Q: The target is a cysteine desulfurase from Carnobacteriaceae: MKSNTQSLPGGTTRYGISDQAVRYTLRDNAFSVTKNGNFQYERHLSKQLMDKRAPRLKISVSKDLTDLTISTVAPNGLKKIDLYKNDQRQDARIFAEQILDDLVANRVLEKVDP

The starting nanobody, numbered sequentially, is: QVQLQESGGGLVQAGGSLRLSCAASGSFNSLSKVGWYRQAPGKEREFVATIFSKNFTGYADSVKGRFTISRDNAKNTVYLQMNSLKPEDTAVYYCAVEPQYVPGAGESQVYWGQGTQVTVSS

Predicted complex (target, then binder):
């Protein structure tokens, strides 16, 4: 079984899938459903709308709600990046943290003690 | 699909205030990112303000300290409070929403309102 807890790359806060989450919880919170029934969330981390030059936050949840993956990647989607190692990425880091906090507030995710 | 309706524009004297509203329907929720843009005659549309949450907002330098963006998720409405208005703020103001990024579709969808005219007289 894969880990049920994840953090932003370079971050210390850990997240799990909320024990109150069901499939419509994810759909109502901006997750797309893949053809295989899994859930995906992806967003460029910029104050500008549709800023393709910004890092991207990616969140995946398996269809049975048991596997969570959280990653941040370069704008082209190919290279994993650490939002905490570069002060020039502070806005992207704050946005990613705010997204995760909103998902916790909406009972999609929960914070997990380390 | 998101449908947007701006309101609150009008004519105001320089130094005055207006509050714009953007009412949204459809795929709008607390995880949508919203922006205000404006376009004066003969100019390109320019960024004014953006909000994801009360702790994640951004402003164009030309409006910082004068304009405030906020949102009321219960009413699916975003506001732009415009104070200390100047004639150069005259433009059509547009609300725009980015509800989510869809992998495989290439790009996120951005939905635009029809715009509301703001005219600031000297």
């Amino acid at each position: 079984m894969k880990s049920n807890t994840q953090s932003l790359p370079g971050g210390t806060t850990r997240y799990g899938i909320s024990d109150q989450a069901v499939r419509y919880t994810l759909r109502d919170n901006a997750f797309s459903v893949t053809k295989n029934g899994n859930f995906q969330y992806e967003r460029h981390l910029s104050k500008q709308l549709m800023d393709k030059r910004a890092p991207r936050l990616k969140i995946s949840v398996s269809k049975d709600l048991t596997d969570l993956t959280i990653s941040t990647v370069a704008p082209n989607g190919l290279k994993k990046i650490d939002l905490y190692k570069n002060d020039q990425r502070q806005d992207a880091r704050i946005f990613a943290e705010q997204i995760l906090d909103d998902l916790v507030a909406n009972r999609v995710l929960e914070k997990v003690d380390p | 699909q998101v449908q947007l309706q701006e309101s609150g524009g009008g004519l105001v004297q320089a130094g005055g205030s207006l509050r714009l509203s953007c009412a949204a329907s459809g795929s709008f929720n607390s995880l949508s990112k919203v922006g205000w843009y404006r376009q004066a005659p003969g100019k390109e549309r320019e960024f004014v303000a953006t909000i994801f949450s009360k702790n994640f907002t951004g402003y164009a330098d030309s409006v910082k300290g004068r304009f405030t963006i906020s949102r009321d998720n219960a009413k699916n409405t975003v506001y732009l409070q415009m104070n200390s208005l100047k004639p150069e703020d005259t433009a059509v103001y547009y609300c725009a929403v980015e509800p989510q990024y869809v992998p495989g579709a290439g790009e996120s969808q951005v939905y635009w309102g029809q715009g509301t005219q703001v005219t600031v007289s000297s």

All structures and binding effects here are computed, not measured.

In the first design, what does N29Y+F52L+E98F+Q100V do? Binder Asn29 grazes target Asp28, Phe52 lies against Phe95, Gln98 and Ile99, Glu98 engages Leu49 and Met50, and Gln100 touches Ala30.

A: It is predicted to be very damaging. No reliable pose emerges, so contacts cannot identify the cause.

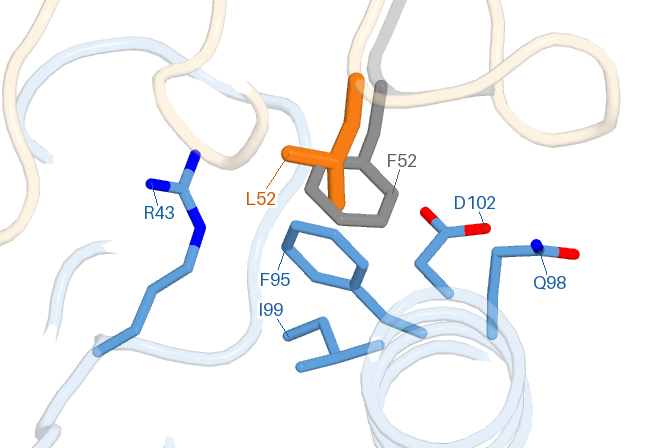
F52L near target Phe95, Gln98 and Ile99, with the old side chain gray, the new orange and target residues blue. The close-ups each come from a single predicted structure, whose polar contacts are dashed; the discussion ignores those that don't recur across predictions.

Q: And L31M+V102P? Binder Leu31 contacts target Asn29, Ala30, Asp102 and, through its backbone, Arg43; Val102 brushes Ser32.

A: The pair is predicted to be tolerated, without gain, so the start remains the running best. Met31 reaches target Tyr41 and Pro102 meets Ser32, but binder Tyr101 loses Glu42, perhaps offsetting them.

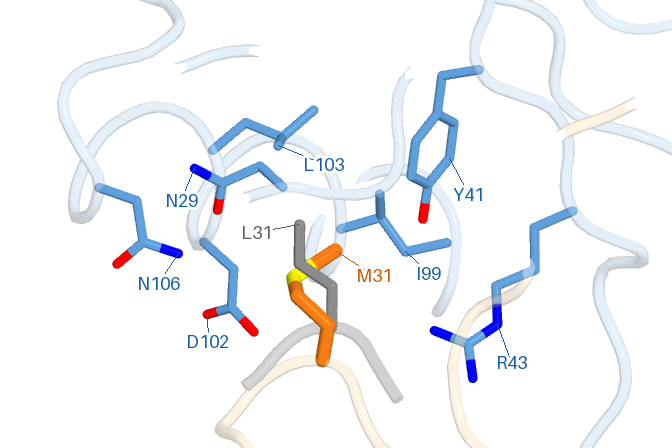
L31M near target Tyr41, Arg43 and Asp102.

Q: What about N29S+Q100P+V110Y? Besides positions 29 and 100, this changes binder Val110, which rests on target Leu49 and Met50.

A: It is predicted to bind worse. Tyr110 hydrogen-bonds to target Met50's backbone but leaves Leu49, and binder Ser53 loses its bond to Gln98. Those losses may outweigh the gain.

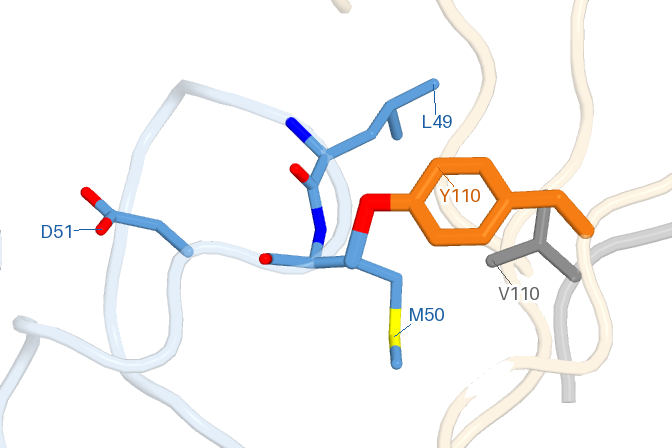
V110Y near target Leu49 and Met50.

Q: L31I+P103K+E107Q+S108D again replaces binder Leu31, along with Pro103, on target Glu42, Glu107, on Lys52, and Ser108, skimming Met50.

A: This is computed to be unfavorable. Asp108 forms a salt bridge with target Lys52, but Ile31 loses Asn29 and Asp102, and Lys103 leaves Glu42. Lost packing is a plausible cause.

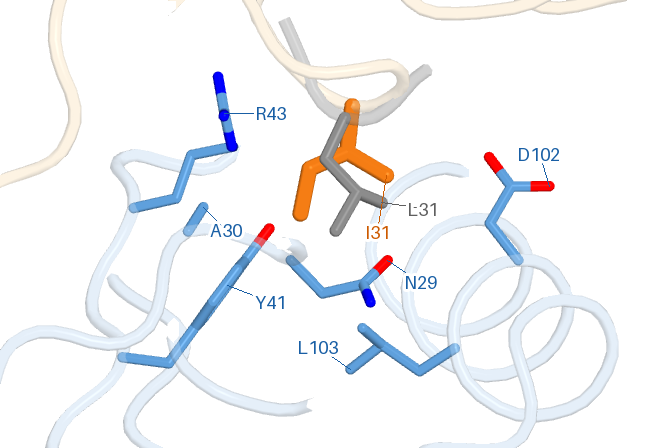
L31I near target Asn29, Ala30 and Asp102.

Q: How does F56H+P103K fare? Binder Phe56 sits against target Ser46, Lys47 and Phe95, and Pro103 against Glu42.

A: Predicted binding is far worse, with no dependable pose. Polar histidine may suit that greasy patch poorly, though Lys103 could contribute.

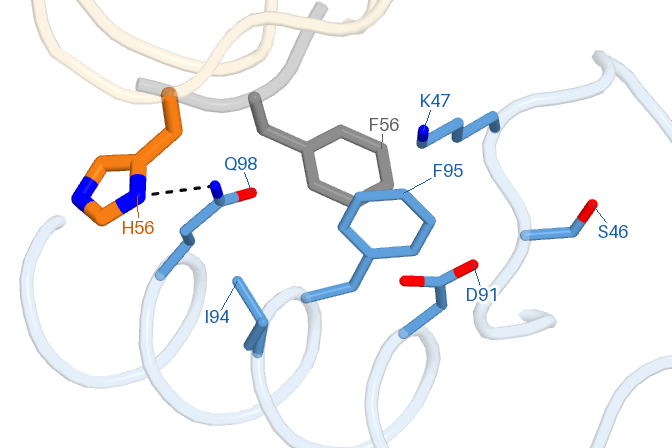
F56H near target Ser46, Lys47 and Phe95.

Q: In T50Q+P99V, binder Thr50 starts out hydrogen-bonded to target Lys47's backbone, and Pro99's backbone to Arg43. What happens?

A: The pair is predicted to be damaging. Both bonds disappear, probably because glutamine is too long for threonine's role and valine alters the loop.

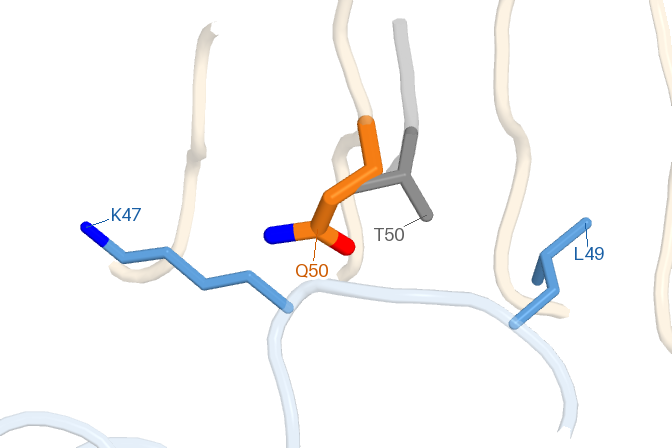
T50Q near target Lys47 and Leu49.

Q: And F52L+E98I+Q100F? These binder positions originally touch the target's Phe95 helix, Leu49 and Met50, and Ala30, respectively.

A: It is computed to be highly unfavorable, lacking a credible pose. Like the first design, it removes binder Phe52, Glu98 and Gln100 together, so their effects remain inseparable.

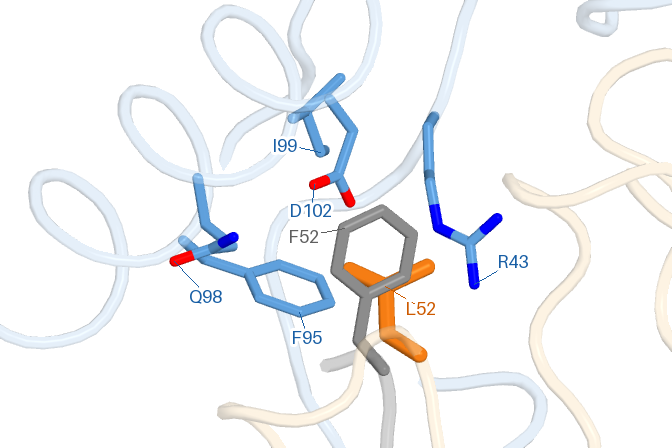
F52L near target Phe95, Gln98 and Ile99.

Q: N29L+L31F+T50V+Y101R revisits binder Asn29 and Leu31, by target Asp28 to Ala30, and Thr50, on Lys47. Tyr101 lies on Glu42.

A: Worse binding is predicted. Phe31 loses target Asp102, and Val50 lacks the hydroxyl that bonded to Lys47. Arg101 pairs with target Glu42 but approaches Arg56, whose like charge may cancel the benefit.

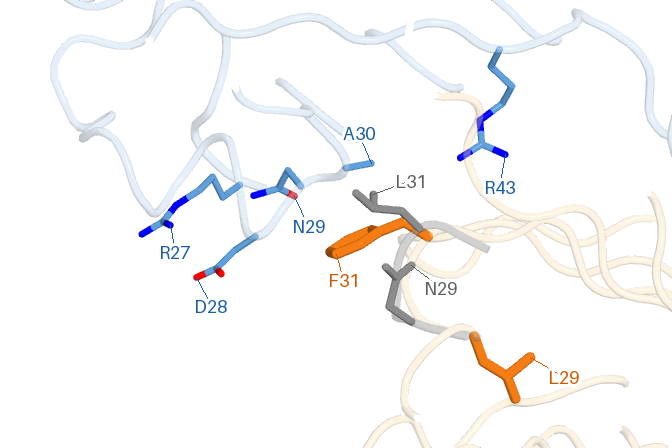
L31F and N29L near target Asp28, Asn29 and Ala30, with the old binder overlaid on the new pose.

Q: What of L31M+Q100P+Y101F+E107S? Binder Leu31 and Gln100 share target Ala30, Tyr101 touches Glu42, and Glu107 touches Lys52.

A: This design is predicted to bind better and becomes the running best. Met31 extends to target Tyr41, Ile99 and Leu103, while Pro100 adds Tyr41 and Arg43. Phe101 pairs backbones with target Glu42 and contacts Arg43, His44 and Arg56; Ser107 has no lasting contact. Met31 and Pro100 each appeared earlier without improvement, so the combination may matter.

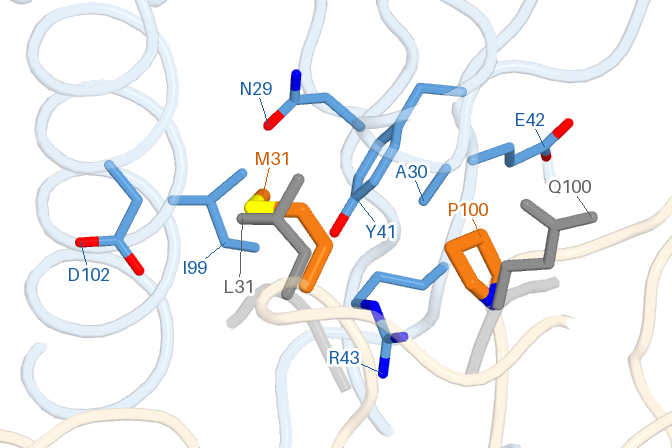
L31M and Q100P near target Ala30, Tyr41 and Arg43.

Q: On that background comes N29S+S32N+K33L. Binder Asn29 touches target Ala30, and Ser32 grazes Arg43. Lys33, also near Arg43, bonds to the Ser46 and Gln48 backbones and contacts Leu49 and Phe95.

A: It is predicted to be strongly advantageous, and all three carry forward. Ser29 bonds to target Asp28's backbone, Asn32 brushes Ala30, and Leu33 nestles against Arg43, Leu49 and Phe95. Binder Glu98 gains a salt bridge with Arg43. Relieved charge repulsion likely helps, though no substitution is isolated.

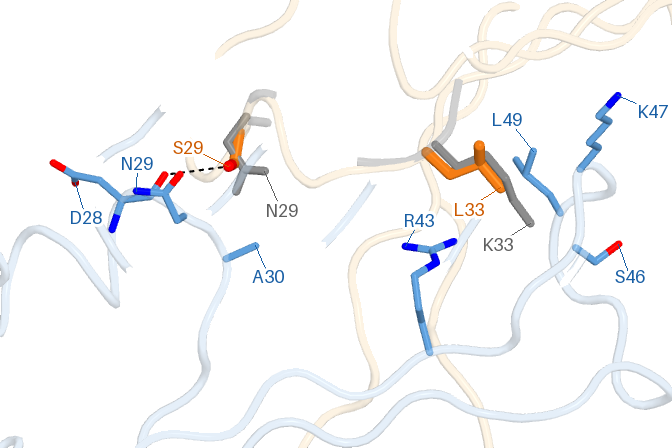
K33L and N29S near target Asp28, Arg43 and Leu49.

Q: And G58S+F101L? Binder Gly58 scarcely meets target Lys47, while Phe101 spans Glu42, Arg43, His44 and Arg56.

A: The pair is computed to be favorable, giving a new running best. Ser58 leans on target Lys47, and Leu101 keeps Arg43 and the Glu42 backbone bond, suggesting the ring is dispensable. Binder Ser53 gains a bond to Asp102, which may also help.

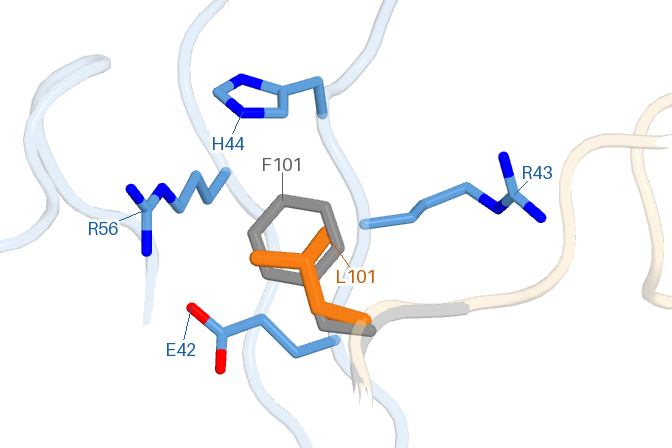
F101L near target Glu42, Arg43, His44 and Arg56.

Q: What does L33D+V34I+S58T do? Binder Leu33 now contacts target Lys47 and Leu49, Val34 skims Leu49, and Ser58 touches Lys47.

A: It is predicted to bind much worse. Asp33 pairs with target Arg43 and Thr58 bonds to Lys47, but the pose shifts and binder Met31 loses Tyr41. A salt bridge apparently cannot replace leucine's nonpolar packing.

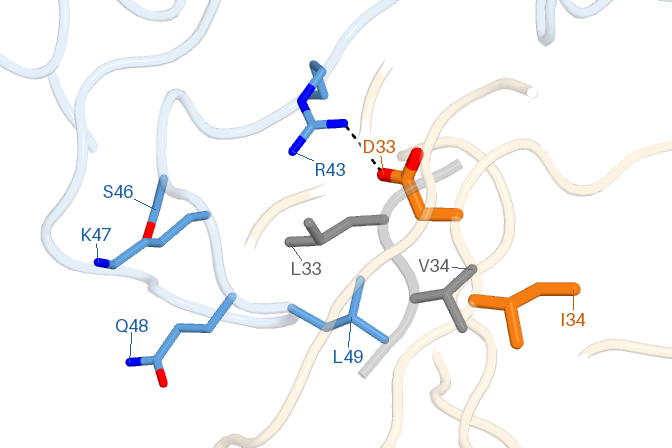
L33D and V34I near target Arg43, Lys47 and Leu49.

Q: How about P100H+V110F? Binder Pro100 rests on target Ala30 and Tyr41, and Val110 on Met50.

A: The predicted damage is large. His100 bonds to target Ala30 and Ser32 but leaves Tyr41, while Phe110 adds Leu49. Binder Met31 loses its Arg43 bond and Pro103 loses Thr34, suggesting the bulkier rings disturb the fit.

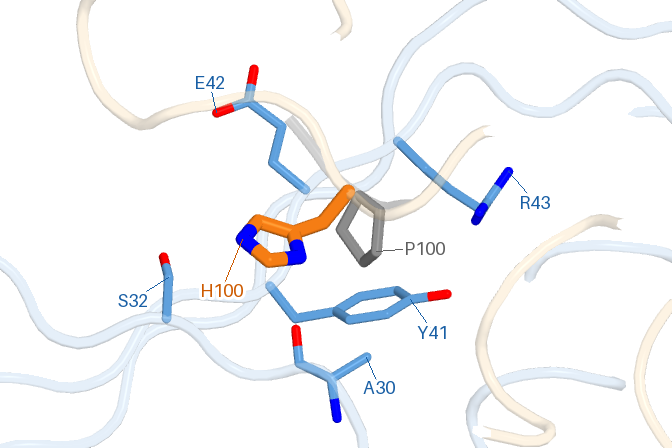
P100H near target Ala30, Ser32 and Tyr41.

Q: Consider S29D+F56L+P103T. Binder Ser29 bonds to target Asp28, Phe56 covers Lys47, Ile94, Phe95 and Gln98, and Pro103 touches Ser32 and Thr34.

A: This is computed to be unfavorable. Thr103 bonds to target Gln40, but Asp29 loses its bond and Leu56 misses Ile94. Leucine probably covers the patch less fully.

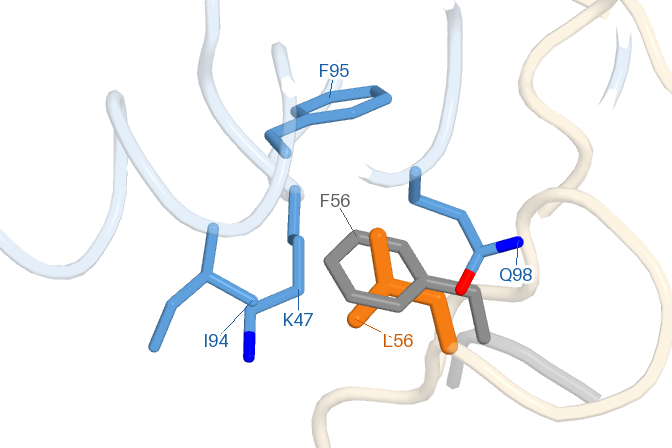
F56L near target Lys47, Ile94, Phe95 and Gln98.

Q: F52I+S53H+F56M+P103E changes binder Phe56 and Pro103 again, plus Phe52, on target Phe95 and Ile99, and Ser53, bonded to Asp102.

A: Binding is predicted to be far worse. His53 keeps target Asp102 and Glu103 bonds to Lys35's backbone, but Ile52 loses Ile99, and Met56 loses Lys47 and Ile94. Binder Glu98's salt bridge also goes. Removing both aromatic rings is a likely contributor.

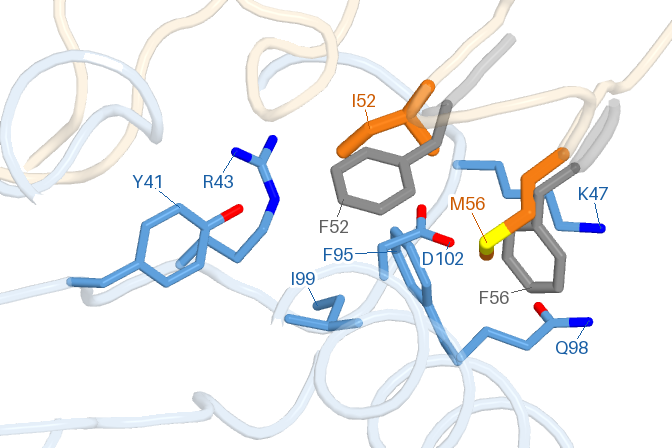
F52I and F56M near target Lys47, Phe95 and Ile99.

Q: And P99L+P103A+G106D? Binder Pro99 grazes target Arg43, Pro103 touches Ser32 and Thr34, and Gly106 brushes Arg56.

A: These are predicted to be tolerated, leaving the running best unchanged. Ala103 keeps target Thr34, and Leu99 and Asp106 remain marginal, which may explain the indifference.

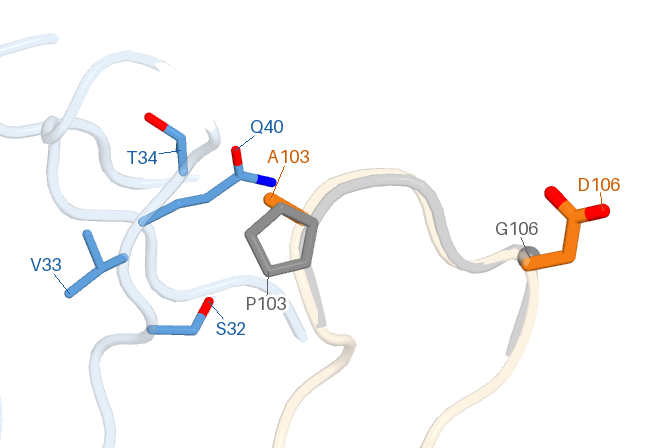
P103A and G106D near target Ser32 and Thr34.

Q: Which design is best overall?

A: The one with N29S+L31M+S32N+K33L+G58S+Q100P+Y101L+E107S, predicted to bind far better than the start: QVQLQESGGGLVQAGGSLRLSCAASGSFSSMNLVGWYRQAPGKEREFVATIFSKNFTSYADSVKGRFTISRDNAKNTVYLQMNSLKPEDTAVYYCAVEPPLVPGAGSSQVYWGQGTQVTVSS

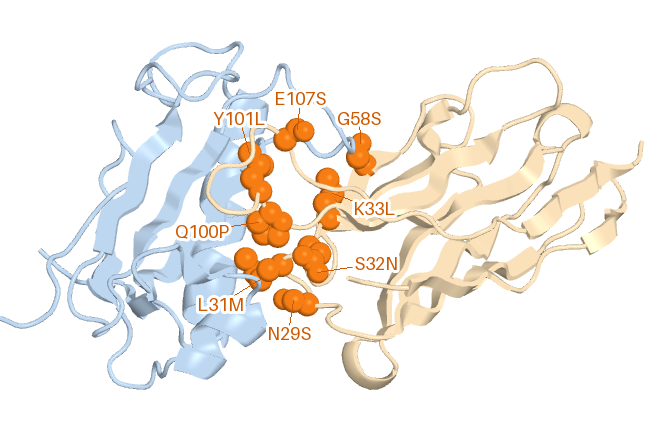
The final complex, target pale blue and binder pale orange, with changed side chains as orange spheres.

Q: What does this target want from a binder?

A: The predictions favor phenylalanines at binder positions 52 and 56 against the target's Phe95 helix, flexible Met31 reaching Tyr41 and Leu103, and uncharged Leu33 beside Leu49. They favor small hydroxyl side chains at binder positions 29, 50 and 58, meeting target Asp28 and Lys47. Along the target's Tyr41 to Arg43 strand, they favor binder Glu98 for charge pairing, compact Pro100 and nonpolar Leu101.

They disfavor replacing either phenylalanine, charge at binder position 33, aromatic bulk at 100 or 110, and trading packing for a salt bridge. Because substitutions came in groups, each preference is an inference.